Biochemist: The target is coproporphyrinogen III oxidase from Flavobacterium: MKIRFSENELNFLKSTLFKEKINLDLTLIKEEMTNISDDFADEIRDWALEKQQVVGFDENYELTKEGKILENIIDKLCN

The starting binder is this nanobody: QVQLQESGGGLVQAGGSLRLSCAASGSLSGIKVLGWYRQAPGKEREQVAGILILGRTFYADSVKGRFTISRDNDTVYLQMNSLKPEDTAVYYCAAALSFSGVRSGDWDYWGQGTQVTVSS

Backbone model:
Amino acid sequence: MKIRFSENELNFLKSTLFKEKINLDLTLIKEEMTNISDDFADEIRDWALEKQQVVGFDENYELTKEGKILENIIDKLCN
Amino acid sequence: QVQLQESGGGLVQAGGSLRLSCAASGSLSGIKVLGWYRQAPGKEREQVAGILILGRTFYADSVKGRFTISRDNDTVYLQMNSLKPEDTAVYYCAAALSFSGVRSGDWDYWGQGTQVTVSS
Repeated sequence: MKIRFSENELNFLKSTLFKEKINLDLTLIKEEMTNISDDFADEIRDWALEKQQVVGFDENYELTKEGKILENIIDKLCN
Repeated sequence: QVQLQESGGGLVQAGGSLRLSCAASGSLSGIKVLGWYRQAPGKEREQVAGILILGRTFYADSVKGRFTISRDNDTVYLQMNSLKPEDTAVYYCAAALSFSGVRSGDWDYWGQGTQVTVSS
């Protein structure tokens, strides 16, 4: 699988996922990723989907800044 | 593409209950939100309830505590309890490919609607 993250998306992952997911090889996460396994991509996508439920919406059910970034990450990690 | 078909509407007395169903068929890939809208005569379509693909729910203030949205595979339900005459409307099932659809009302797929009439 080949994935390209924007600078904002990569910075978001570094500030959140990297602090929460110690069981992943985080050295593989960079701006352009090639030949990543489906299992690796699925792990990140599943984390992002769960994170979306927690931080993705404000009290008025509006999509937050984090929620917009998370949606883009999720979409890039889906087929 | 997704096809949505509502059922379960009808006539009920105030204080009564109805359960709406929405059968979703076709490709559900990329669907992020499913929900219910309603439109009363002469009024704008309004959001009633929604459910994110991983299960977080949201409700309009006017139905909170009375209505419950749930999902079982490709079927979405709206349990409507303690119905009031002001709940009278055509109820629409909808699905969105974007999480922004939760508040924007820009949902990608719509059912044809089912009439709910609550008599006093």

Structural biologist: All structures and binding effects here are computed, not measured.

Biochemist: The first step changes binder Leu54, numbered sequentially along the chain, to Ala. This CDR2 leucine rests against target Leu49, Glu50 and Gln53. Is this a gain-of-binding variant?

Structural biologist: Yes, it gains predicted binding and becomes the baseline. Alanine still meets target Leu49 and Gln53, while binder Phe99 and Val102 pick up target Ile74 and Tyr61, respectively. Some polar contacts go, but the smaller residue may let CDR3 settle closer.

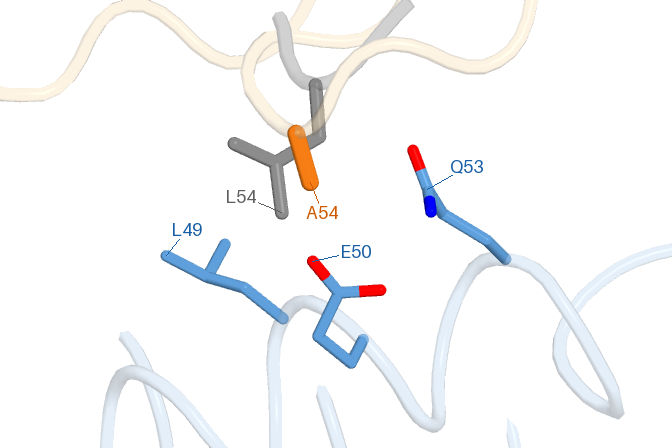
Leu54 to Ala, with the old side chain gray, the new one orange, and target Leu49, Glu50 and Gln53 blue. In every panel, a dashed line is a polar contact in that particular model; the description keeps to bonds found in a majority of the models.

Biochemist: In CDR3, Ser98 hydrogen-bonds to target Glu71, while Arg103 touches target Tyr61 and salt-bridges Glu62. Does Ser98 to Pro with Arg103 to Lys sacrifice binding strength?

Structural biologist: Yes, much of the predicted strength, and no reliable pose emerges. Proline lacks the hydroxyl and may distort the loop, though this pair cannot isolate its effect.

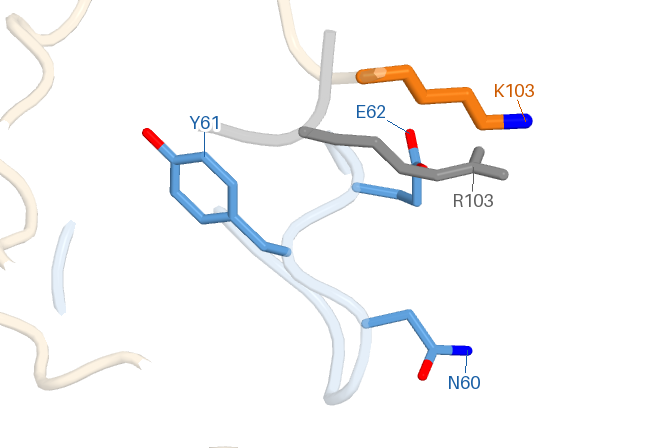
Arg103 to Lys, with target Asn60, Tyr61 and Glu62.

Biochemist: In CDR2, Leu52 contacts target Gln53 and Phe57, and Ala54 contacts target Leu49 and Gln53. Is Leu52 to Ile with Ala54 to Leu deleterious?

Structural biologist: Yes, severely so in the prediction, which cannot place the binder confidently. The starting design docks with Leu54, so suspicion falls on Ile52, whose branching near the backbone may fit poorly.

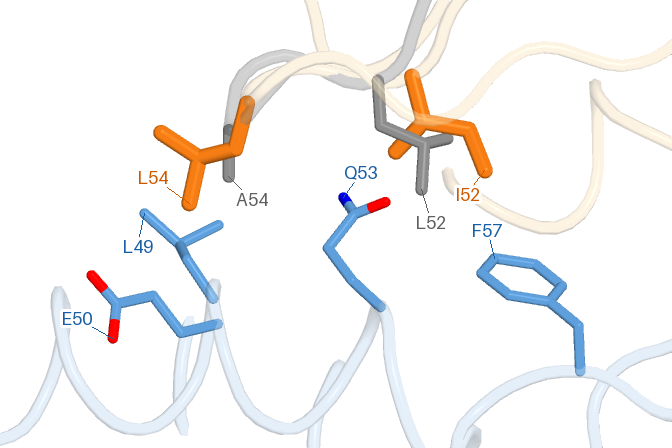
Ala54 to Leu and Leu52 to Ile, with target Leu49, Glu50, Gln53 and Phe57.

Biochemist: Ser29 in CDR1 has no steady partner, and Arg56 in CDR2 packs and hydrogen-bonds with target Gln53. How do Ser29 to Arg and Arg56 to Lys alter the interaction?

Structural biologist: The modelled interaction is enhanced, and both changes carry forward. Lysine keeps the Gln53 contacts. Arg29 salt-bridges target Asp42, bonds to the Leu77 backbone and touches Cys78. This new foothold plausibly outweighs repulsion from nearby target Arg45 and the loss of binder Arg103's salt bridge.

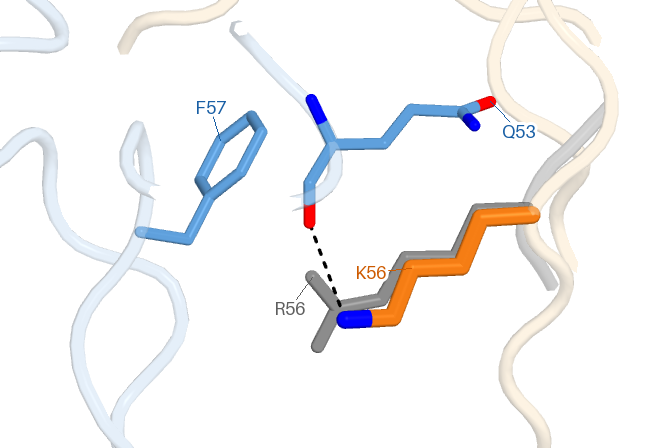
Arg56 to Lys, with target Gln53 and Phe57.

Biochemist: In CDR3, Ser100 grazes target Leu63 and Glu71, and Arg103 lies against target Tyr61. Up, down or flat for Ser100 to Gln with Arg103 to Trp?

Structural biologist: Predicted binding goes sharply down. Glutamine reaches target Leu63 and tryptophan keeps Tyr61, but binder Val102 leaves Tyr61 and binder Lys32 loses its bridge to target Glu71. The added bulk may unsettle the loop.

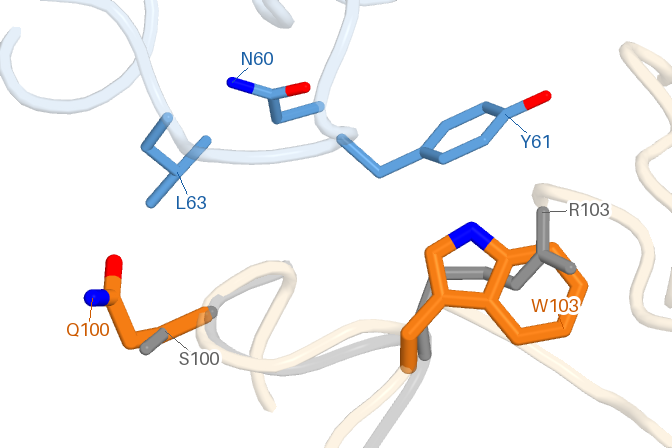
Arg103 to Trp and Ser100 to Gln, with target Asn60, Tyr61 and Leu63.

Biochemist: Binder Arg29 holds target Asp42, Leu77 and Cys78, and Phe58 in CDR2 meets target Tyr61. Does Arg29 to Phe with Phe58 to Ile gain binding?

Structural biologist: No, the computed loss is large. Phe29 retains only target Cys78, while Ile58 still touches Tyr61. Losing arginine's polar bonds and the ring at 58 could both matter.

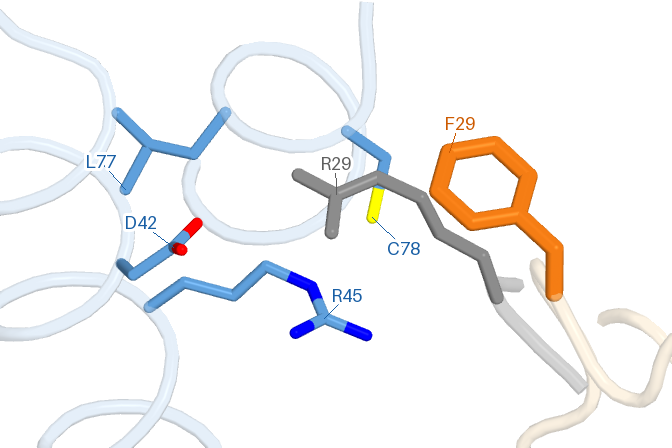
Arg29 to Phe, with target Asp42, Arg45, Leu77 and Cys78.

Biochemist: Neither Gly30 in CDR1 nor Gly101 in CDR3 consistently touches the target. Does Gly30 to Arg with Gly101 to Ala sacrifice strength?

Structural biologist: No, predicted strength improves, making this the baseline. Arg30 salt-bridges target Asp75 and leans on Cys78, and binder Arg29 adds packing and a backbone hydrogen bond with target Arg45. The broader CDR1 contact may explain it, although Ala101, still without a partner, might stiffen its loop.

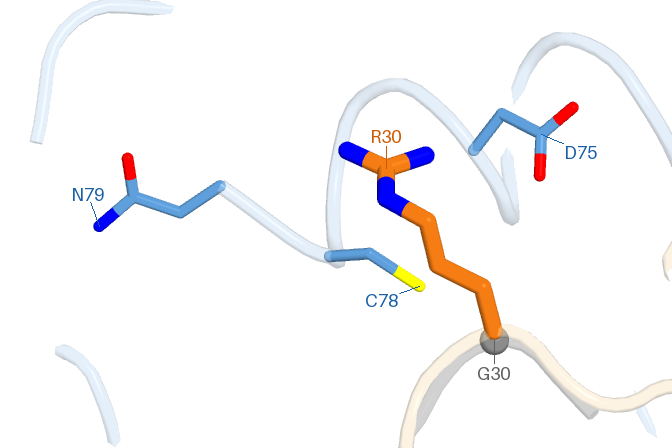
Gly30 to Arg, with target Asp75, Cys78 and Asn79.

Biochemist: Binder Ser98 hydrogen-bonds to target Glu71. Is Ser98 to His deleterious?

Structural biologist: No, it is predicted to be about neutral, and serine stays. Histidine also bonds to Glu71, suggesting that the bond matters more than the side chain supplying it.

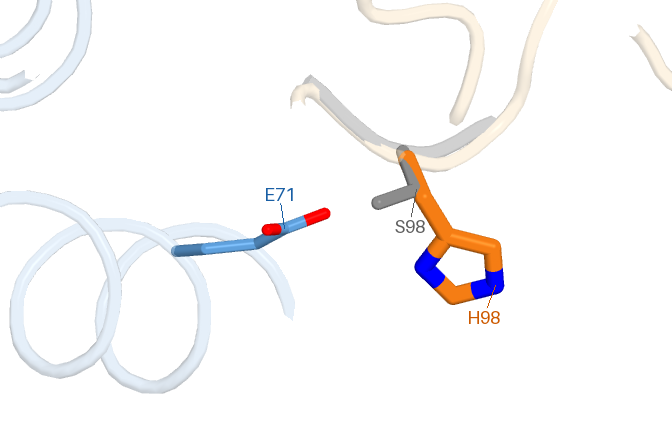
Ser98 to His, with target Glu71.

Biochemist: Binder Leu52 sits against target Gln53 and Phe57, and binder Ser100 skims target Leu63 and Glu71. How do Leu52 to Tyr and Ser100 to Glu alter the interaction?

Structural biologist: The predicted interaction is greatly diminished, with no dependable pose. Tyrosine may crowd its site, and glutamate may repel target Glu71.

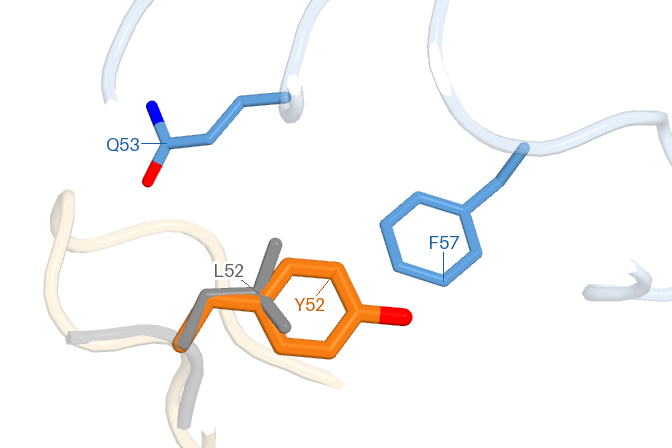
Leu52 to Tyr laid onto the baseline pose, with target Gln53 and Phe57.

Biochemist: Binder Arg29 now engages target Asp42, Arg45, Leu77 and Cys78. Up, down or flat for Arg29 to Trp?

Structural biologist: Down, by prediction. Tryptophan keeps the backbone bond to target Arg45 and touches Asn79, but gives up Asp42, Leu77 and Cys78. A large ring apparently cannot replace arginine's charge and hydrogen bonding.

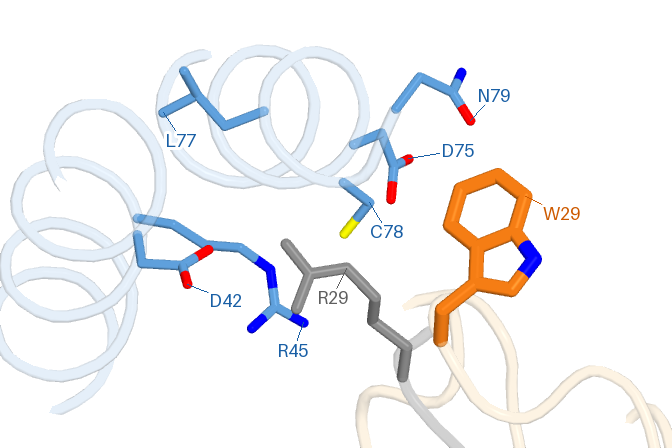
Arg29 to Trp, with target Asp42, Arg45, Asp75, Leu77, Cys78 and Asn79.

Biochemist: Binder Arg30 contacts target Asp75 and Cys78, and binder Arg103 currently salt-bridges target Glu62. Does Arg30 to Phe with Arg103 to Lys sacrifice strength?

Structural biologist: No, computed strength is roughly preserved, and the baseline stands. Both salt bridges go, yet Phe30 still packs against target Cys78 and Lys103 against Glu62. Packing may count for more than those bridges.

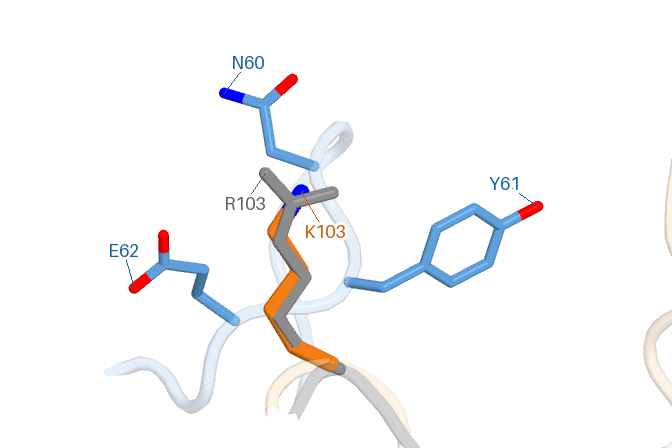
Arg103 to Lys, with target Asn60, Tyr61 and Glu62.

Biochemist: Binder Leu52 touches target Gln53 and Phe57, while Val102 in CDR3 touches target Phe57 and Tyr61. Is Leu52 to Trp with Val102 to Tyr deleterious?

Structural biologist: Yes, strongly deleterious in the model, and the binder's placement becomes uncertain. Two larger rings may overfill the space around target Phe57.

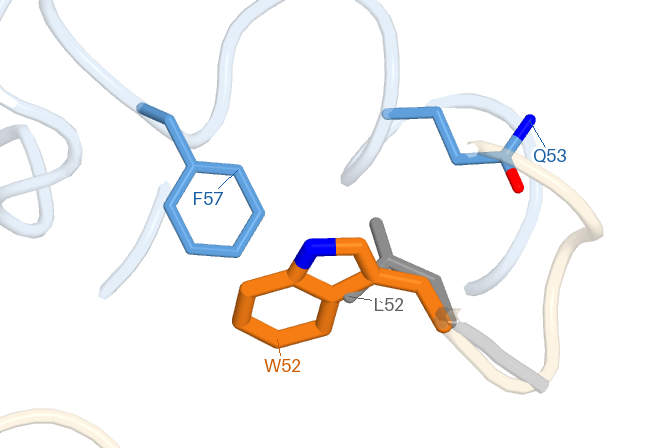
Leu52 to Trp laid onto the baseline pose, with target Gln53 and Phe57.

Biochemist: Binder Ser100 brushes target Leu63 and Glu71, and binder Arg103 pairs with target Glu62. What do Ser100 to Leu and Arg103 to Trp do to the interaction?

Structural biologist: It is predicted to be much diminished, with no trustworthy pose to inspect. Both variants combining Trp103 with a larger residue at 100 fare badly, so bulk at either position could be responsible.

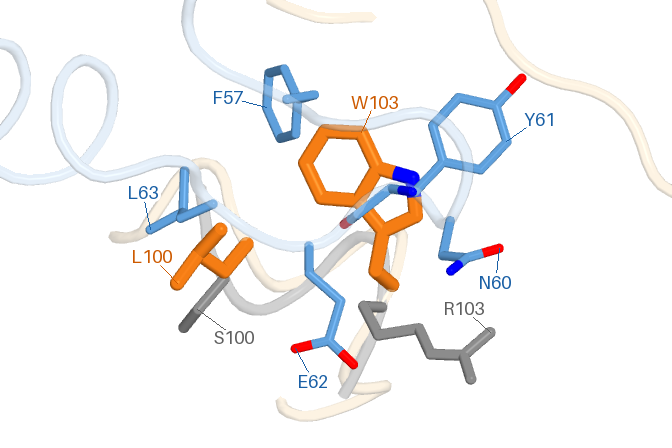
Arg103 to Trp and Ser100 to Leu laid onto the baseline pose, with target Phe57, Asn60, Tyr61, Glu62 and Leu63.

Biochemist: Lys32 in CDR1 touches target Ile74 and salt-bridges Asp75, while binder Phe58 meets target Tyr61. Is Lys32 to Asp with Phe58 to Tyr a gain-of-binding variant?

Structural biologist: No, it loses predicted binding heavily and finds no convincing pose. Aspartate would face the target's acidic Glu71 and Asp75, making repulsion plausible, though tyrosine's share is unknown.

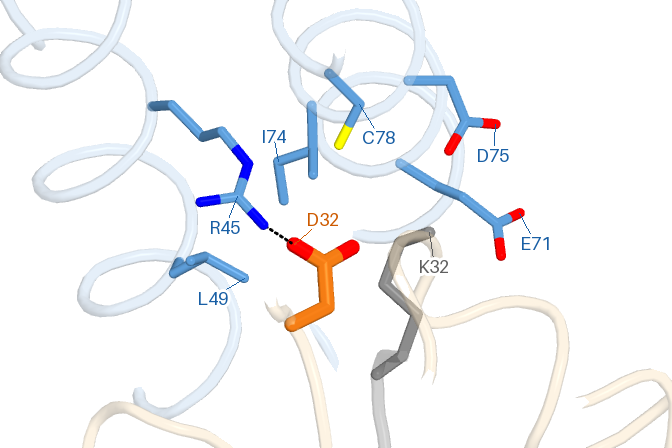
Lys32 to Asp, with target Arg45, Leu49, Glu71, Ile74, Asp75 and Cys78.

Biochemist: In CDR2, Ile53 touches target Leu49, and Ala54 touches target Leu49, Glu50 and Gln53. Does Ile53 to Leu with Ala54 to Gly sacrifice strength?

Structural biologist: Yes, expected strength falls steeply. Leu53 keeps its contact, but Gly54 hardly reaches the target, and binder Arg29 and Arg30 lose some packing. Glycine may remove a useful methyl group and loosen the loop, although leucine could contribute too.

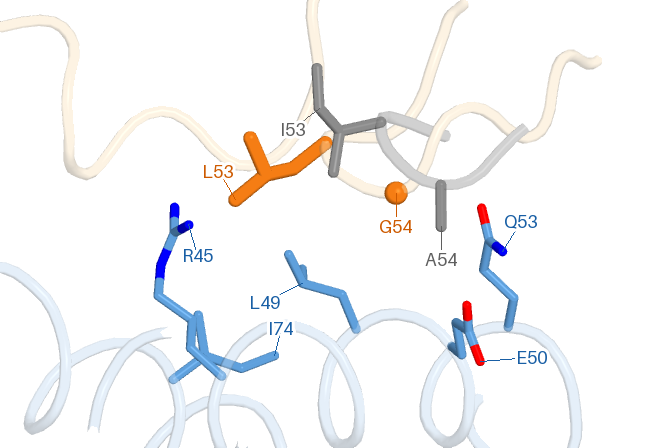
Ala54 to Gly and Ile53 to Leu, with target Arg45, Leu49, Glu50, Gln53 and Ile74.

Biochemist: Binder Arg29 bridges to target Asp42 beside the target's positive Arg45, and binder Phe58 rests on target Tyr61. Up, down or flat for Arg29 to Glu with Phe58 to Trp?

Structural biologist: Far down in the prediction, with the pose unresolved. Glutamate might suit Arg45 but could repel Asp42, and tryptophan may be too large beside Tyr61.

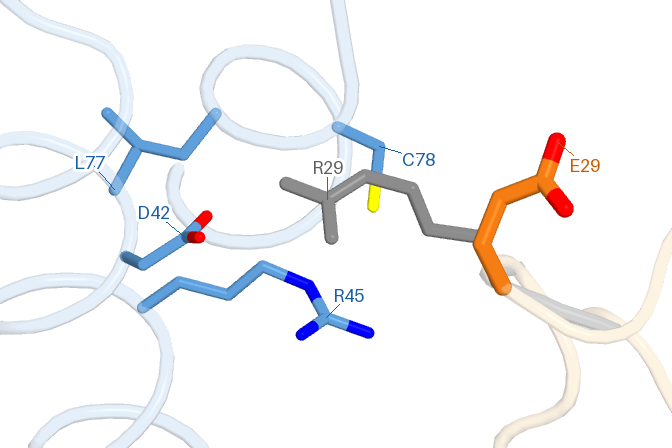
Arg29 to Glu laid onto the baseline pose, with target Asp42, Arg45, Leu77 and Cys78.

Biochemist: Take binder Arg29 to Phe alone, where arginine contacts target Asp42, Arg45, Leu77 and Cys78. Does it gain binding?

Structural biologist: No, it loses modelled binding. Phenylalanine keeps only target Cys78, again pointing to arginine's polar bonds. The drop is smaller than when paired with Ile58, hinting that isoleucine also costs something, though the baselines differ.

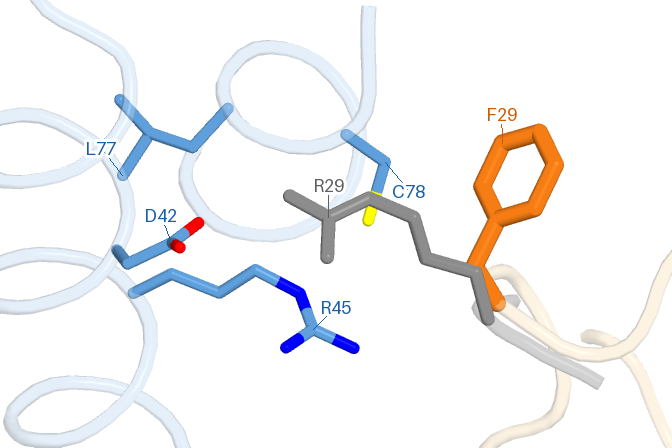
Arg29 to Phe, with target Asp42, Arg45, Leu77 and Cys78.

Biochemist: Binder Arg29 has those same partners, and binder Lys56 packs and hydrogen-bonds with target Gln53. Is Arg29 to Ser with Lys56 to Arg deleterious?

Structural biologist: Yes, the predicted harm is large. The pose shifts, Ser29 has no stable contact, Arg56 only grazes Gln53, and binder Phe99 leaves target Leu63. Binder Arg30 apparently cannot make up for reverting this pair.

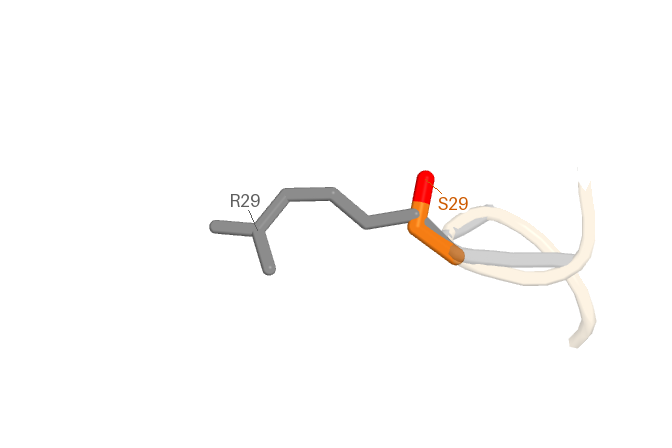
Arg29 to Ser, with the old binder laid onto the new pose.

Biochemist: In CDR2, Leu52 contacts target Gln53 and Phe57, and the Gly55 backbone bonds to that same glutamine. How do Leu52 to Phe and Gly55 to Gln alter the interaction?

Structural biologist: The computed interaction is diminished. Both positions keep their contacts, but binder Arg29, Ile53 and Phe58 lose packing against target Arg45, Leu49 and Tyr61, respectively. The larger residues may nudge the binder out of its close fit.

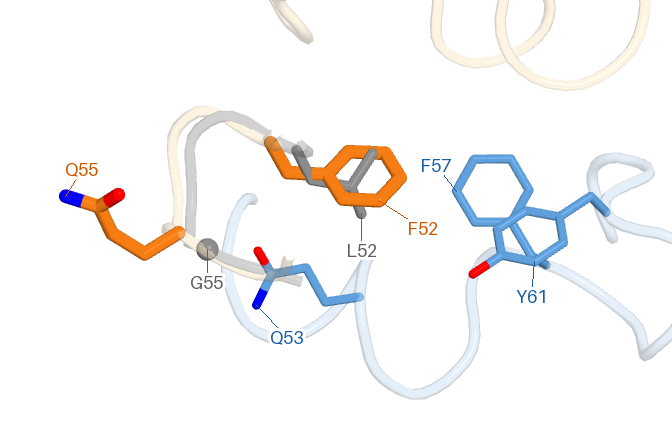
Leu52 to Phe and Gly55 to Gln, with target Gln53, Phe57 and Tyr61.

Biochemist: Which design comes out best overall?

Structural biologist: The one carrying Ser29 to Arg, Gly30 to Arg, Leu54 to Ala, Arg56 to Lys and Gly101 to Ala. It is predicted to be far better than the start, with a confidently modelled interface.

Its sequence is: QVQLQESGGGLVQAGGSLRLSCAASGSLRRIKVLGWYRQAPGKEREQVAGILIAGKTFYADSVKGRFTISRDNDTVYLQMNSLKPEDTAVYYCAAALSFSAVRSGDWDYWGQGTQVTVSS

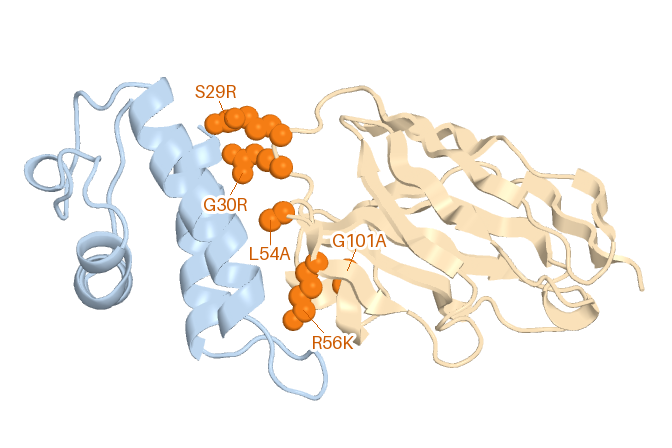
The whole final complex, with the target pale blue, the binder pale orange and side chains that differ from the start as orange spheres.

Biochemist: What does this target want from a binder?

Structural biologist: The predictions favor a positive CDR1 facing the target's acidic helical surface. Binder Arg29, reaching target Asp42 and the Leu77 backbone, has the clearest support. Binder Lys32 pairs with target Asp75, while position 30 seems to need mainly a side chain that reaches target Cys78.

In CDR2, they favor compact packing around target Leu49, Gln53 and Phe57, using binder Leu52, Ile53 and a small Ala54. Binder Gly55 and Lys56 hydrogen-bond to that glutamine, and Phe58 covers target Tyr61. In CDR3, they favor serine or histidine at 98 to bond with target Glu71, valine at 102, and arginine or lysine at 103. Binder Phe99 nestles among target Gln52, Phe57, Leu63, Glu71 and Ile74, though no change tests it.

The predictions disfavor aromatic residues at binder position 29. Less certainly, because the changes come in pairs, they also disfavor replacing Leu52 or Phe58, glycine at 54, proline at 98, acids at 29, 32 or 100, and extra bulk at 100, 102 or 103.